User: What surface does this minibinder cover on its target, a DUF4375 domain-containing protein?

Target: MKVKIKQEELQSFELSWLCIRPMLHAVRGKDLSIKSEMYNQLNEGQKGIFLFYSYHNHADTLAAFYWFSAYNINELRSWNGIKNGVLYFGDGRMADLLDDIKLFIEKRNKSERPISPGDLELDPALFDEVSRLYDSYNECSKHTIIRMNEWILTNQPDFIEDFI

Starting binder: MTFLEKMKLGAEALTKYLKKHPDDEPAKKALSEALETISLVEKGETNVYMSPESAAWFQHAVMEENNLTEEEFNKKMKGVFEKLI

Predicted structure:
Amino acid sequence: MKVKIKQEELQSFELSWLCIRPMLHAVRGKDLSIKSEMYNQLNEGQKGIFLFYSYHNHADTLAAFYWFSAYNINELRSWNGIKNGVLYFGDGRMADLLDDIKLFIEKRNKSERPISPGDLELDPALFDEVSRLYDSYNECSKHTIIRMNEWILTNQPDFIEDFI
Amino acid sequence: MTFLEKMKLGAEALTKYLKKHPDDEPAKKALSEALETISLVEKGETNVYMSPESAAWFQHAVMEENNLTEEEFNKKMKGVFEKLI
């Protein structure tokens, strides 16, 4: 299962997204079993990119980052898959940051309060800590995307069927 | 409960929440997205979406309006976000 892209898109920062977008869009609105079936058909590089964007695209505000990280850690149980995916591309900085985010969420899980985006408005210390993690995430994620794009460029037959 | 029943429960909770908090813009957005999802599902559409921030406010409203803990929410509403995110 591979994609067709434009020749000029090989140089785009969006390259890794363009190579996985059809697979993610095909499973949107489907049950977890159908999403897993798609995932299991992918090669190792595609799997890493698939899991990264399934998380990254939904971490687009501070509140979304906070809640969605907790959802992935506590409910989806997908965090190790995301971490192993970025490690496949040699991104140890992101892997370490994902560990830090997990430790932070696990500490929050021991509180009496459920994780809610409203917490950020009521607790300045929480806001500062989540903001620090999110700033680090936004910087690290740029590097992760560059690593994935470099991988695609040197492994094009694994991702690209043809050019439009 | 079915996915549609879970979505309707969330929309009802958001509606009640917003009567108490009429200027809560994130909750308004969450309600709008829940109602759009309900509409699409009733038409037989499968390509549904809810932003993570809206999902968080959906969860908050259900928990507050039904006096649920997070654990109770996760049991009652299991799988609701799997289709949406």
């Amino acid at each position: 299962m591979k994609v067709k892209i434009k020749q000029e898109e090989l140089q785009s920062f969006e390259l890794s997204w363009l190579c996985i977008r059809p697979m993610l869009h095909a499973v949107r609105g489907k049950d977890l079993s159908i999403k897993s079936e798609m995932y299991n058909q992918l090669n190792e590089g595609q799997k890493g990119i698939f899991l990264f964007y399934s998380y990254h695209n939904h971490a687009d505000t501070l509140a979304a980052f906070y809640w969605f990280s907790a959802y992935n850690i506590n409910e989806l149980r997908s965090w190790n898959g995301i971490k192993n995916g970025v490690l496949y591309f040699g991104d140890g900085r992101m892997a370490d940051l994902l560990d830090d985010i997990k430790l932070f969420i696990e500490k929050r899980n021991k509180s009496e309060r459920p994780i809610s985006p409203g917490d950020l408005e009521l607790d300045p210390a929480l806001f500062d800590e989540v903001s620090r993690l999110y700033d680090s995430y936004n910087e690290c994620s740029k590097h992760t995307i560059i690593r994935m794009n470099e991988w695609i460029l040197t492994n094009q037959p694994d991702f690209i069927e043809d050019f439009i | 409960m079915t996915f549609l029943e879970k979505m309707k429960l969330g929309a009802e909770a958001l509606t009640k929440y917003l009567k108490k908090h009429p200027d809560d813009e994130p909750a308004k957005k969450a309600l709008s997205e829940a109602l759009e999802t309900i509409s699409l599902v009733e038409k037989g559409e499968t390509n549904v979406y809810m932003s993570p921030e809206s999902a968080a406010w959906f969860q908050h409203a259900v928990m507050e309006e039904n006096n649920l803990t997070e654990e109770e929410f996760n049991k009652k509403m299991k799988g609701v976000f799997e289709k949406l995110i």

Expert: It covers a patch of helices and loops that includes the target's H58, W67, F68 and Y71, a charge-rich stretch from R28 to K35, and a segment around P114 and P117. Every structure and binding effect here is computed by a model, and none is measured.

User: Call the best design so far the parent, beginning with this one. Binder E53 hydrogen-bonds to target T61 and touches A63, while binder E82 rests on L32 and has a backbone hydrogen bond to K35. Explain what E53Y/E82P does to binding.

Expert: It impairs predicted binding. The model cannot place the variant reliably, so its contacts are unknown. Proline may disturb the binder's fifth helix, but neither swap is tested alone.

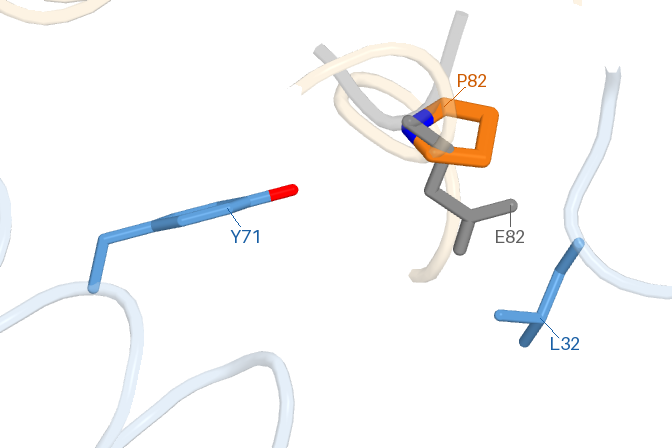
E82P near target L32 and Y71, with the old side chain gray, the new one orange and target residues blue. The close-ups each come from a single predicted structure, whose polar contacts are dashed; only those that persist from model to model count as bonds in the text.

User: Binder W57 lies against target P117 and G118. Binder K83 has a backbone hydrogen bond with G29 and a salt bridge with D31. With W57Q/K83Y, does the binder hold on any differently?

Expert: Yes, its predicted hold is far weaker, and no trustworthy arrangement emerges. Losing either the broad tryptophan ring or the charge pair could contribute.

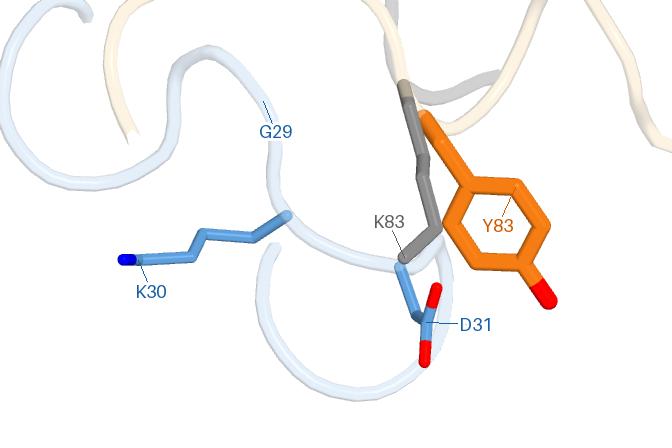
K83Y laid onto the parent's pose, beside target G29, K30 and D31.

User: The binder's last residue, I85, touches target H58, W67 and F68, and its backbone bonds to K35. Verdict on I85N?

Expert: Strongly detrimental in the prediction, with the binder's placement left uncertain. Asparagine is close to isoleucine in size but polar, so it probably suits this cluster of aromatic rings poorly.

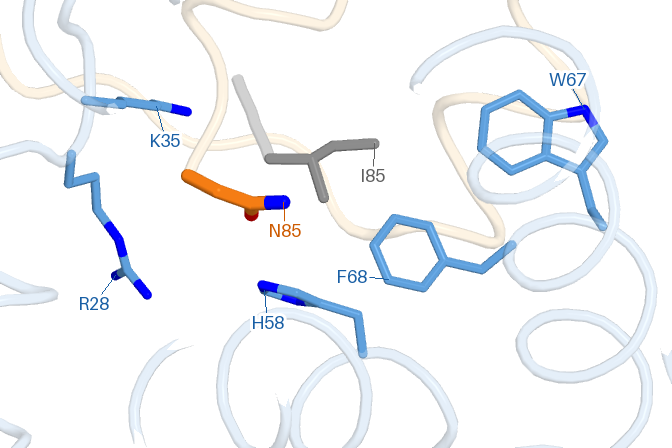
I85N overlaid on the parent's pose, with target R28, K35, H58, W67 and F68.

User: Q59, in the binder's third helix, only grazes target W67. What's the verdict on Q59Y?

Expert: Unfavourable, with weaker predicted binding. There is no dependable structure to inspect, and so slight an original contact does not explain the loss.

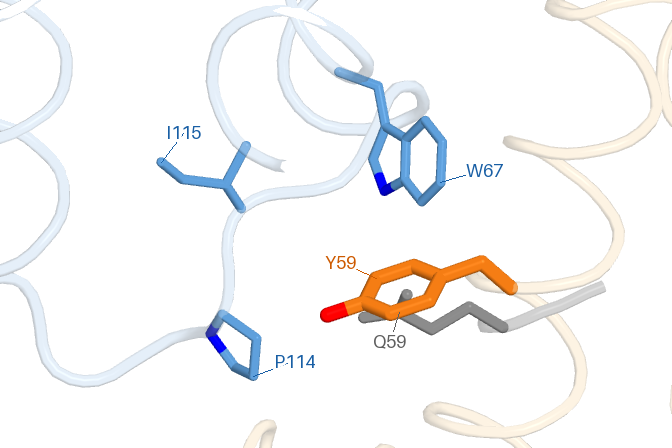
Q59Y with target W67, P114 and I115.

User: Back to binder E82, on target L32 and K35, and binder K83, paired with G29 and D31. Explain what E82L/K83Y does.

Expert: It leaves predicted binding about unchanged, so the parent stays. L82 keeps the glutamate's contacts, while Y83 gives up the lysine's bonds and just brushes target R28 and G29. Elsewhere, binder N47 and L84 gain hydrogen bonds to target R28 and H58, respectively, and binder E53 meets A64. Binder P52 leaves target F68, and I85 leaves H58 and W67. The gains may offset the losses, and the salt bridge appears dispensable in this combination.

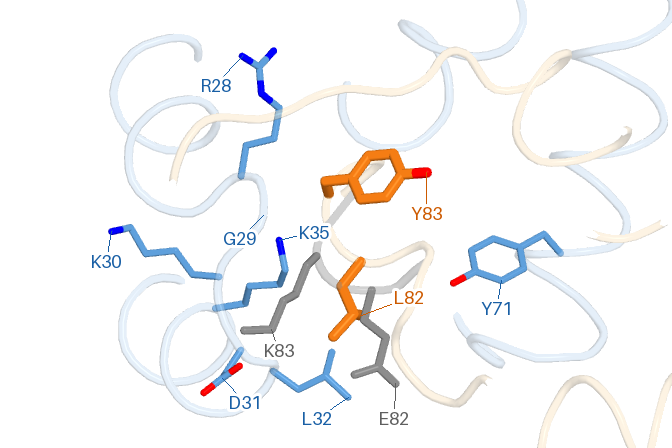
E82L/K83Y among target R28 through L32, K35 and Y71.

User: If E82M alone replaces that glutamate against target L32, does the hold change?

Expert: Yes, the binder is predicted to lose some hold, and its position becomes unclear. The contacts do not say why methionine fares poorly when leucine, also nonpolar, is tolerated alongside K83Y.

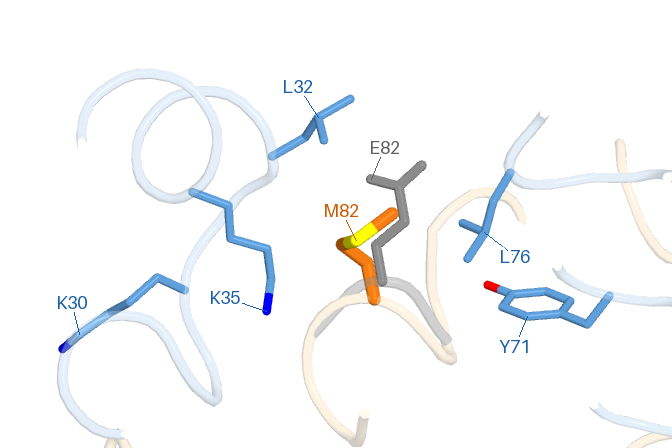
E82M with target K30, L32, K35, Y71 and L76.

User: Verdict on K83D, at the binder lysine that pairs with target D31?

Expert: Strongly detrimental to computed binding, with no reliable placement. Aspartate would put a negative charge near D31. Since uncharged tyrosine is tolerated here alongside E82L, repulsion is a likelier cause than simply losing the salt bridge.

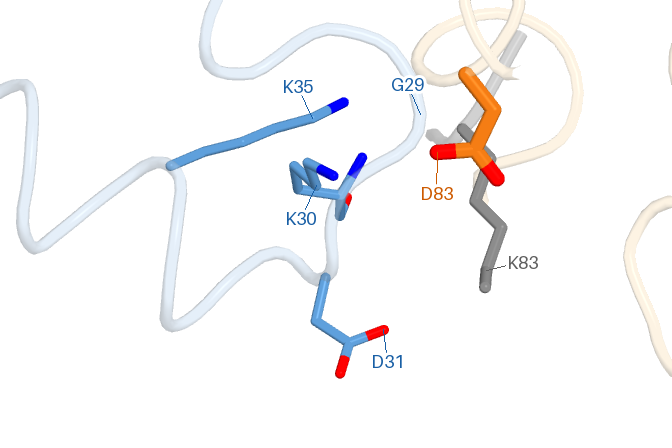
K83D beside target G29, K30, D31 and K35.

User: A56, in the binder's third helix, sits against target W67 and P117. What's the verdict on A56G?

Expert: Favourable: predicted binding improves, and this design becomes the parent. G56 only skims those residues, while binder P52 now reaches target W67 and binder N47 meets R28. Glycine usually costs a helix some stability, but removing the methyl group may let this one settle better against the target.

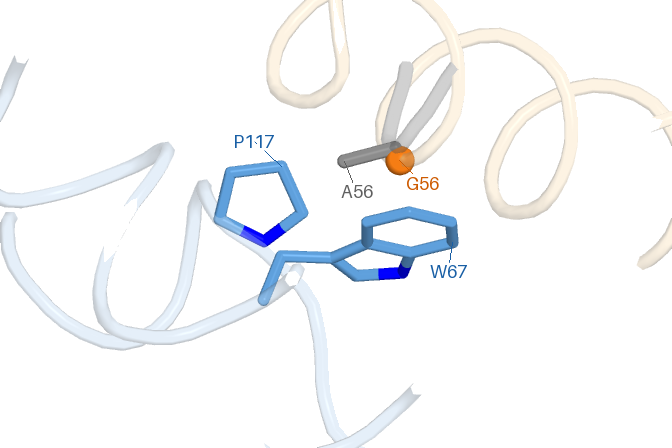
A56G next to target W67 and P117.

User: Binder V48, in a loop, lightly touches target R28 and G29, and binder A55, in the third helix, contacts W67. Explain what V48F/A55M does.

Expert: It greatly enhances predicted binding, and both swaps join A56G in the parent. F48 lies against target G29, and M55 against W67. Relative to the previous parent, binder I85 gains a backbone bond to K35, while binder N47, Y49 and P52 lose their packing against R28, H58 and W67, respectively. The larger nonpolar side chains plausibly fill spare room, though the credit cannot be divided between them.

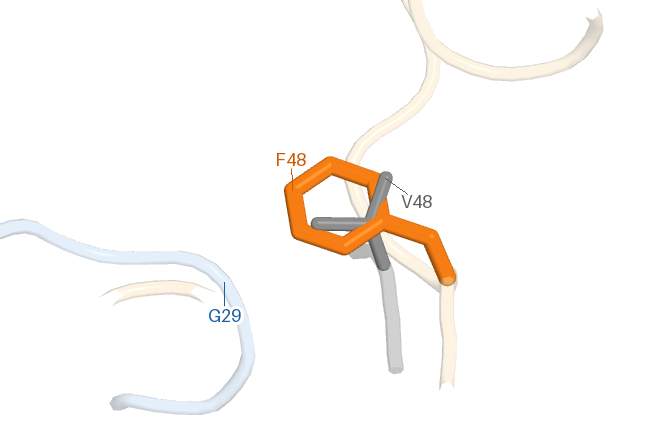
V48F beside target G29.

User: In this parent, binder E82 touches target L32, while binder I85 touches H58 and F68 and bonds to K35. Does E82F/I85F hold on any differently?

Expert: Yes, its predicted hold is weaker. F82 contacts target D31, L32, K35 and L76, with a backbone bond to K35. F85 keeps the isoleucine's contacts and adds Y71 and L76. Binder Y49 also regains H58, and binder K83 settles against K30 and D31. These additions do not explain the decline, and they show that a wider footprint need not be a better fit.

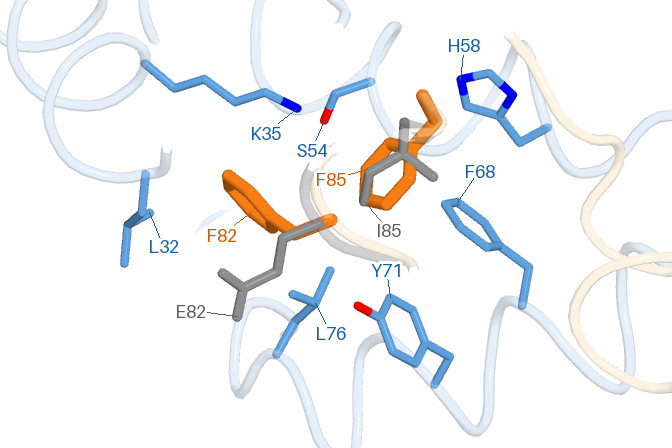
E82F/I85F among target L32, K35, S54, H58, F68, Y71 and L76.

User: Binder E53 now rests against target A63 and P117. Verdict on E53W?

Expert: Highly detrimental to predicted binding, and the model finds no convincing way to seat the binder. A large ring may not fit here. That would agree with E53Y/E82P, although the proline clouds that comparison.

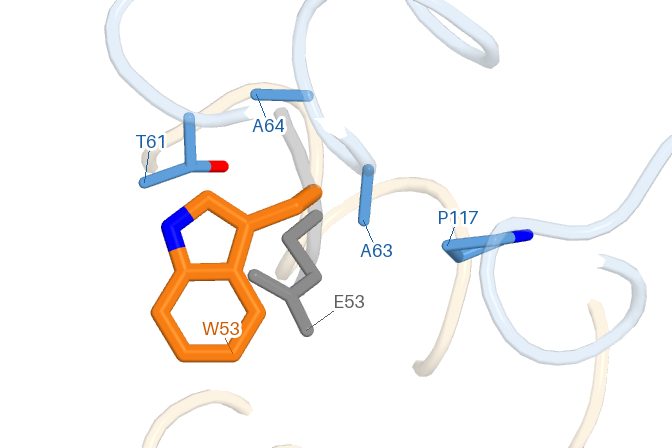
E53W with target T61, A63, A64 and P117.

User: P52, early in the binder's third helix, nestles against target H58, A64 and F68. What's the verdict on P52H?

Expert: Unfavourable, with much weaker predicted binding. The complex is too uncertain to read contacts from, but histidine probably needs more room than these target residues leave.

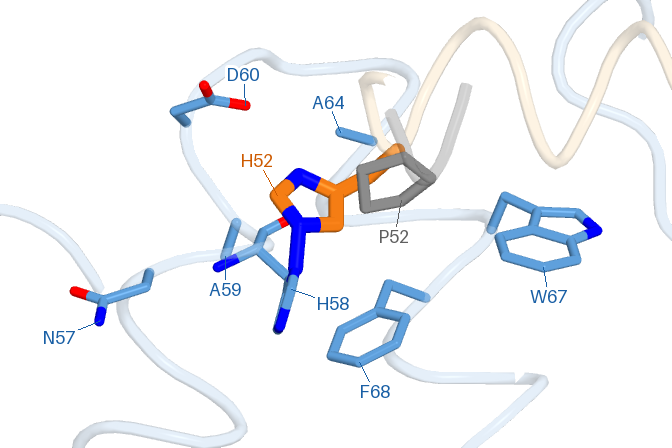
P52H near target N57 through D60, A64, W67 and F68.

User: F81, in the binder's fifth helix, leans on target W67 and Y71. Explain what F81H does.

Expert: It impairs modelled binding. H81 still meets both rings, and binder K83 gains a hydrogen bond to the backbone of target G29. The smaller histidine may cover the aromatic pair less effectively.

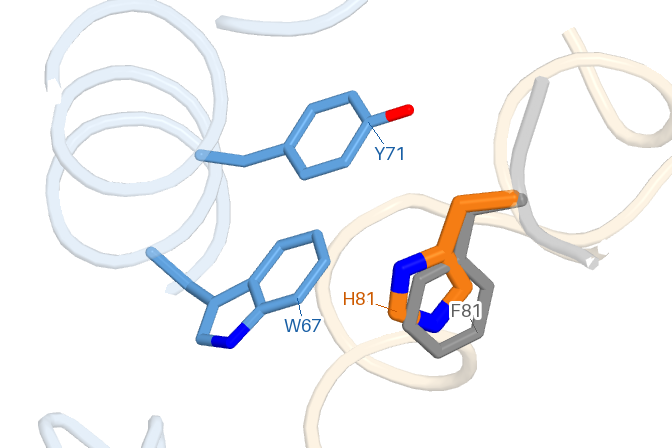
F81H against target W67 and Y71.

User: Return to binder P52, against target H58, A64 and F68. If we swap in P52G, does the hold change?

Expert: Yes, the binder is predicted to hold on better, and the swap is carried into the parent. G52 trades the proline's packing for a hydrogen bond between its backbone and that of target H58. Binder F48 now touches R28, while binder Y49 contacts H58 and bonds to the backbone of N57. Together with P52H, this suggests a tight spot where having no side chain lets the backbones approach. Glycine also has the backbone NH that proline lacks.

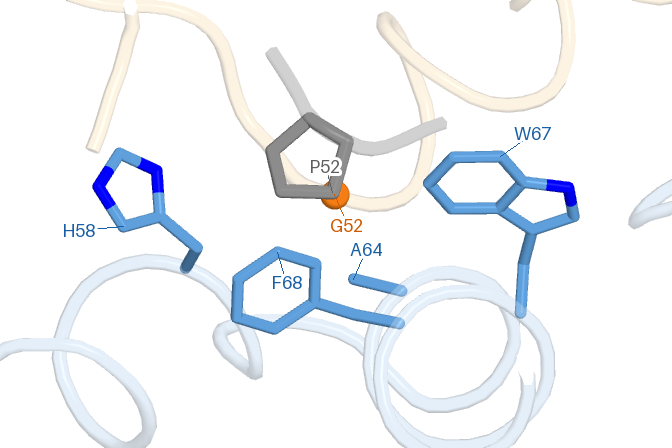
P52G with target H58, A64, W67 and F68.

User: E70, in the binder's fourth helix, touches target P114 and sits near E75, another negative charge. Verdict on E70F?

Expert: Neutral in the prediction, so it is not kept. F70 rests against both target residues, and binder Q59 gains contact with W67. The neighbouring like charges apparently cost little, or the swap has an offsetting cost.

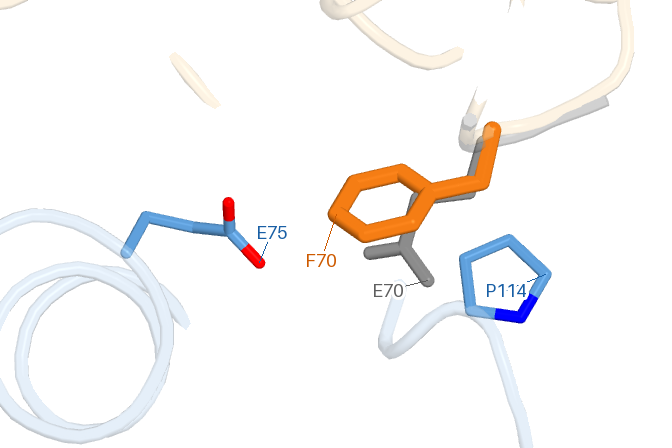
E70F beside target E75 and P114.

User: Binder W57 still covers target P117 and G118. What's the verdict on W57Y?

Expert: Neutral. Expected binding is about the same, and the parent keeps tryptophan. Y57 retains P117 but loses G118, which suggests that an aromatic face against the proline is enough.

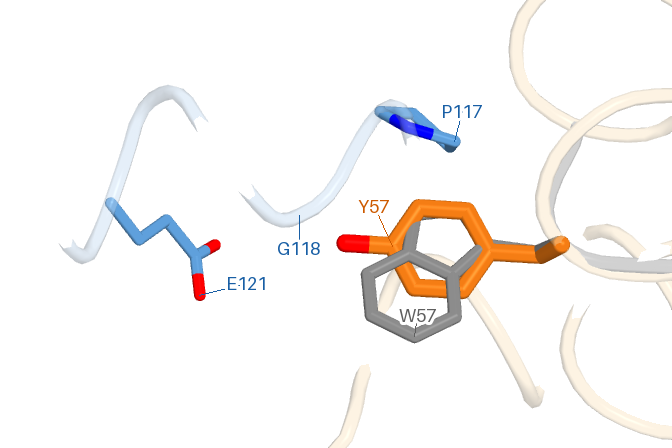
W57Y with target P117, G118 and E121.

User: Binder F81 remains on target W67 and Y71. Explain what F81R does.

Expert: It leaves predicted binding essentially unchanged, and the parent stands. R81 contacts both rings, while binder M55 loses contact with target H58. Arginine's long chain and flat, charged end can lie along aromatic rings, perhaps giving coverage that histidine cannot.

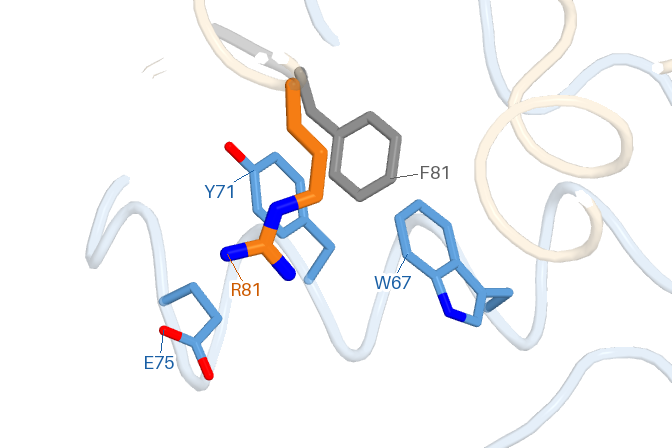
F81R near target W67, Y71 and E75.

User: Which design comes out best overall?

Expert: V48F/P52G/A55M/A56G, which has a confidently modelled interface and is predicted to bind far better than the start.

Its sequence: MTFLEKMKLGAEALTKYLKKHPDDEPAKKALSEALETISLVEKGETNFYMSGESMGWFQHAVMEENNLTEEEFNKKMKGVFEKLI

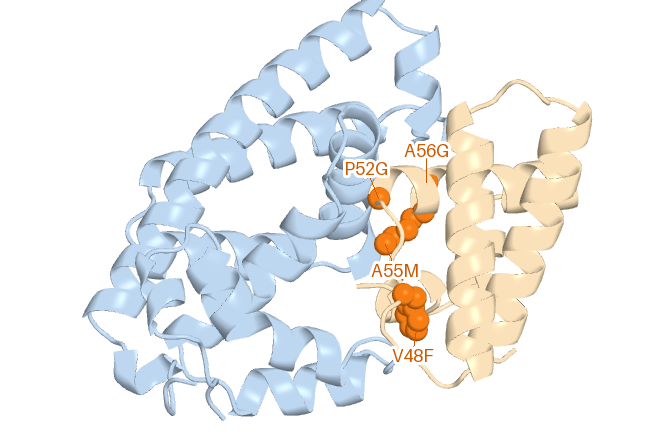
The whole final complex, with the target pale blue, the binder pale orange and the side chains that differ from the start as orange spheres.

User: So what does this target want from a binder?

Expert: The predictions favour a close approach by the binder's third helix to target H58, W67 and F68. That means glycine at binder positions 52 and 56, together with larger nonpolar residues tested only as a pair: F48 against target R28 and G29, and M55 against the central rings. Nearby, binder Y49, M50, S51 and E53 supply hydrogen bonds to target N57, H58, D60 and T61.

Farther out, they favour an aromatic ring at binder position 57 against target P117, phenylalanine or arginine at 81 against W67 and Y71, and isoleucine at 85 beside F68. Position 70 accepts glutamate or phenylalanine.

They disfavour bulky rings at binder positions 52, 53 and 59, histidine at 81, methionine at 82, asparagine at 85, and a negative charge at 83 facing target D31. Paired phenylalanines at 82 and 85 also weaken predicted binding, despite touching more of the target.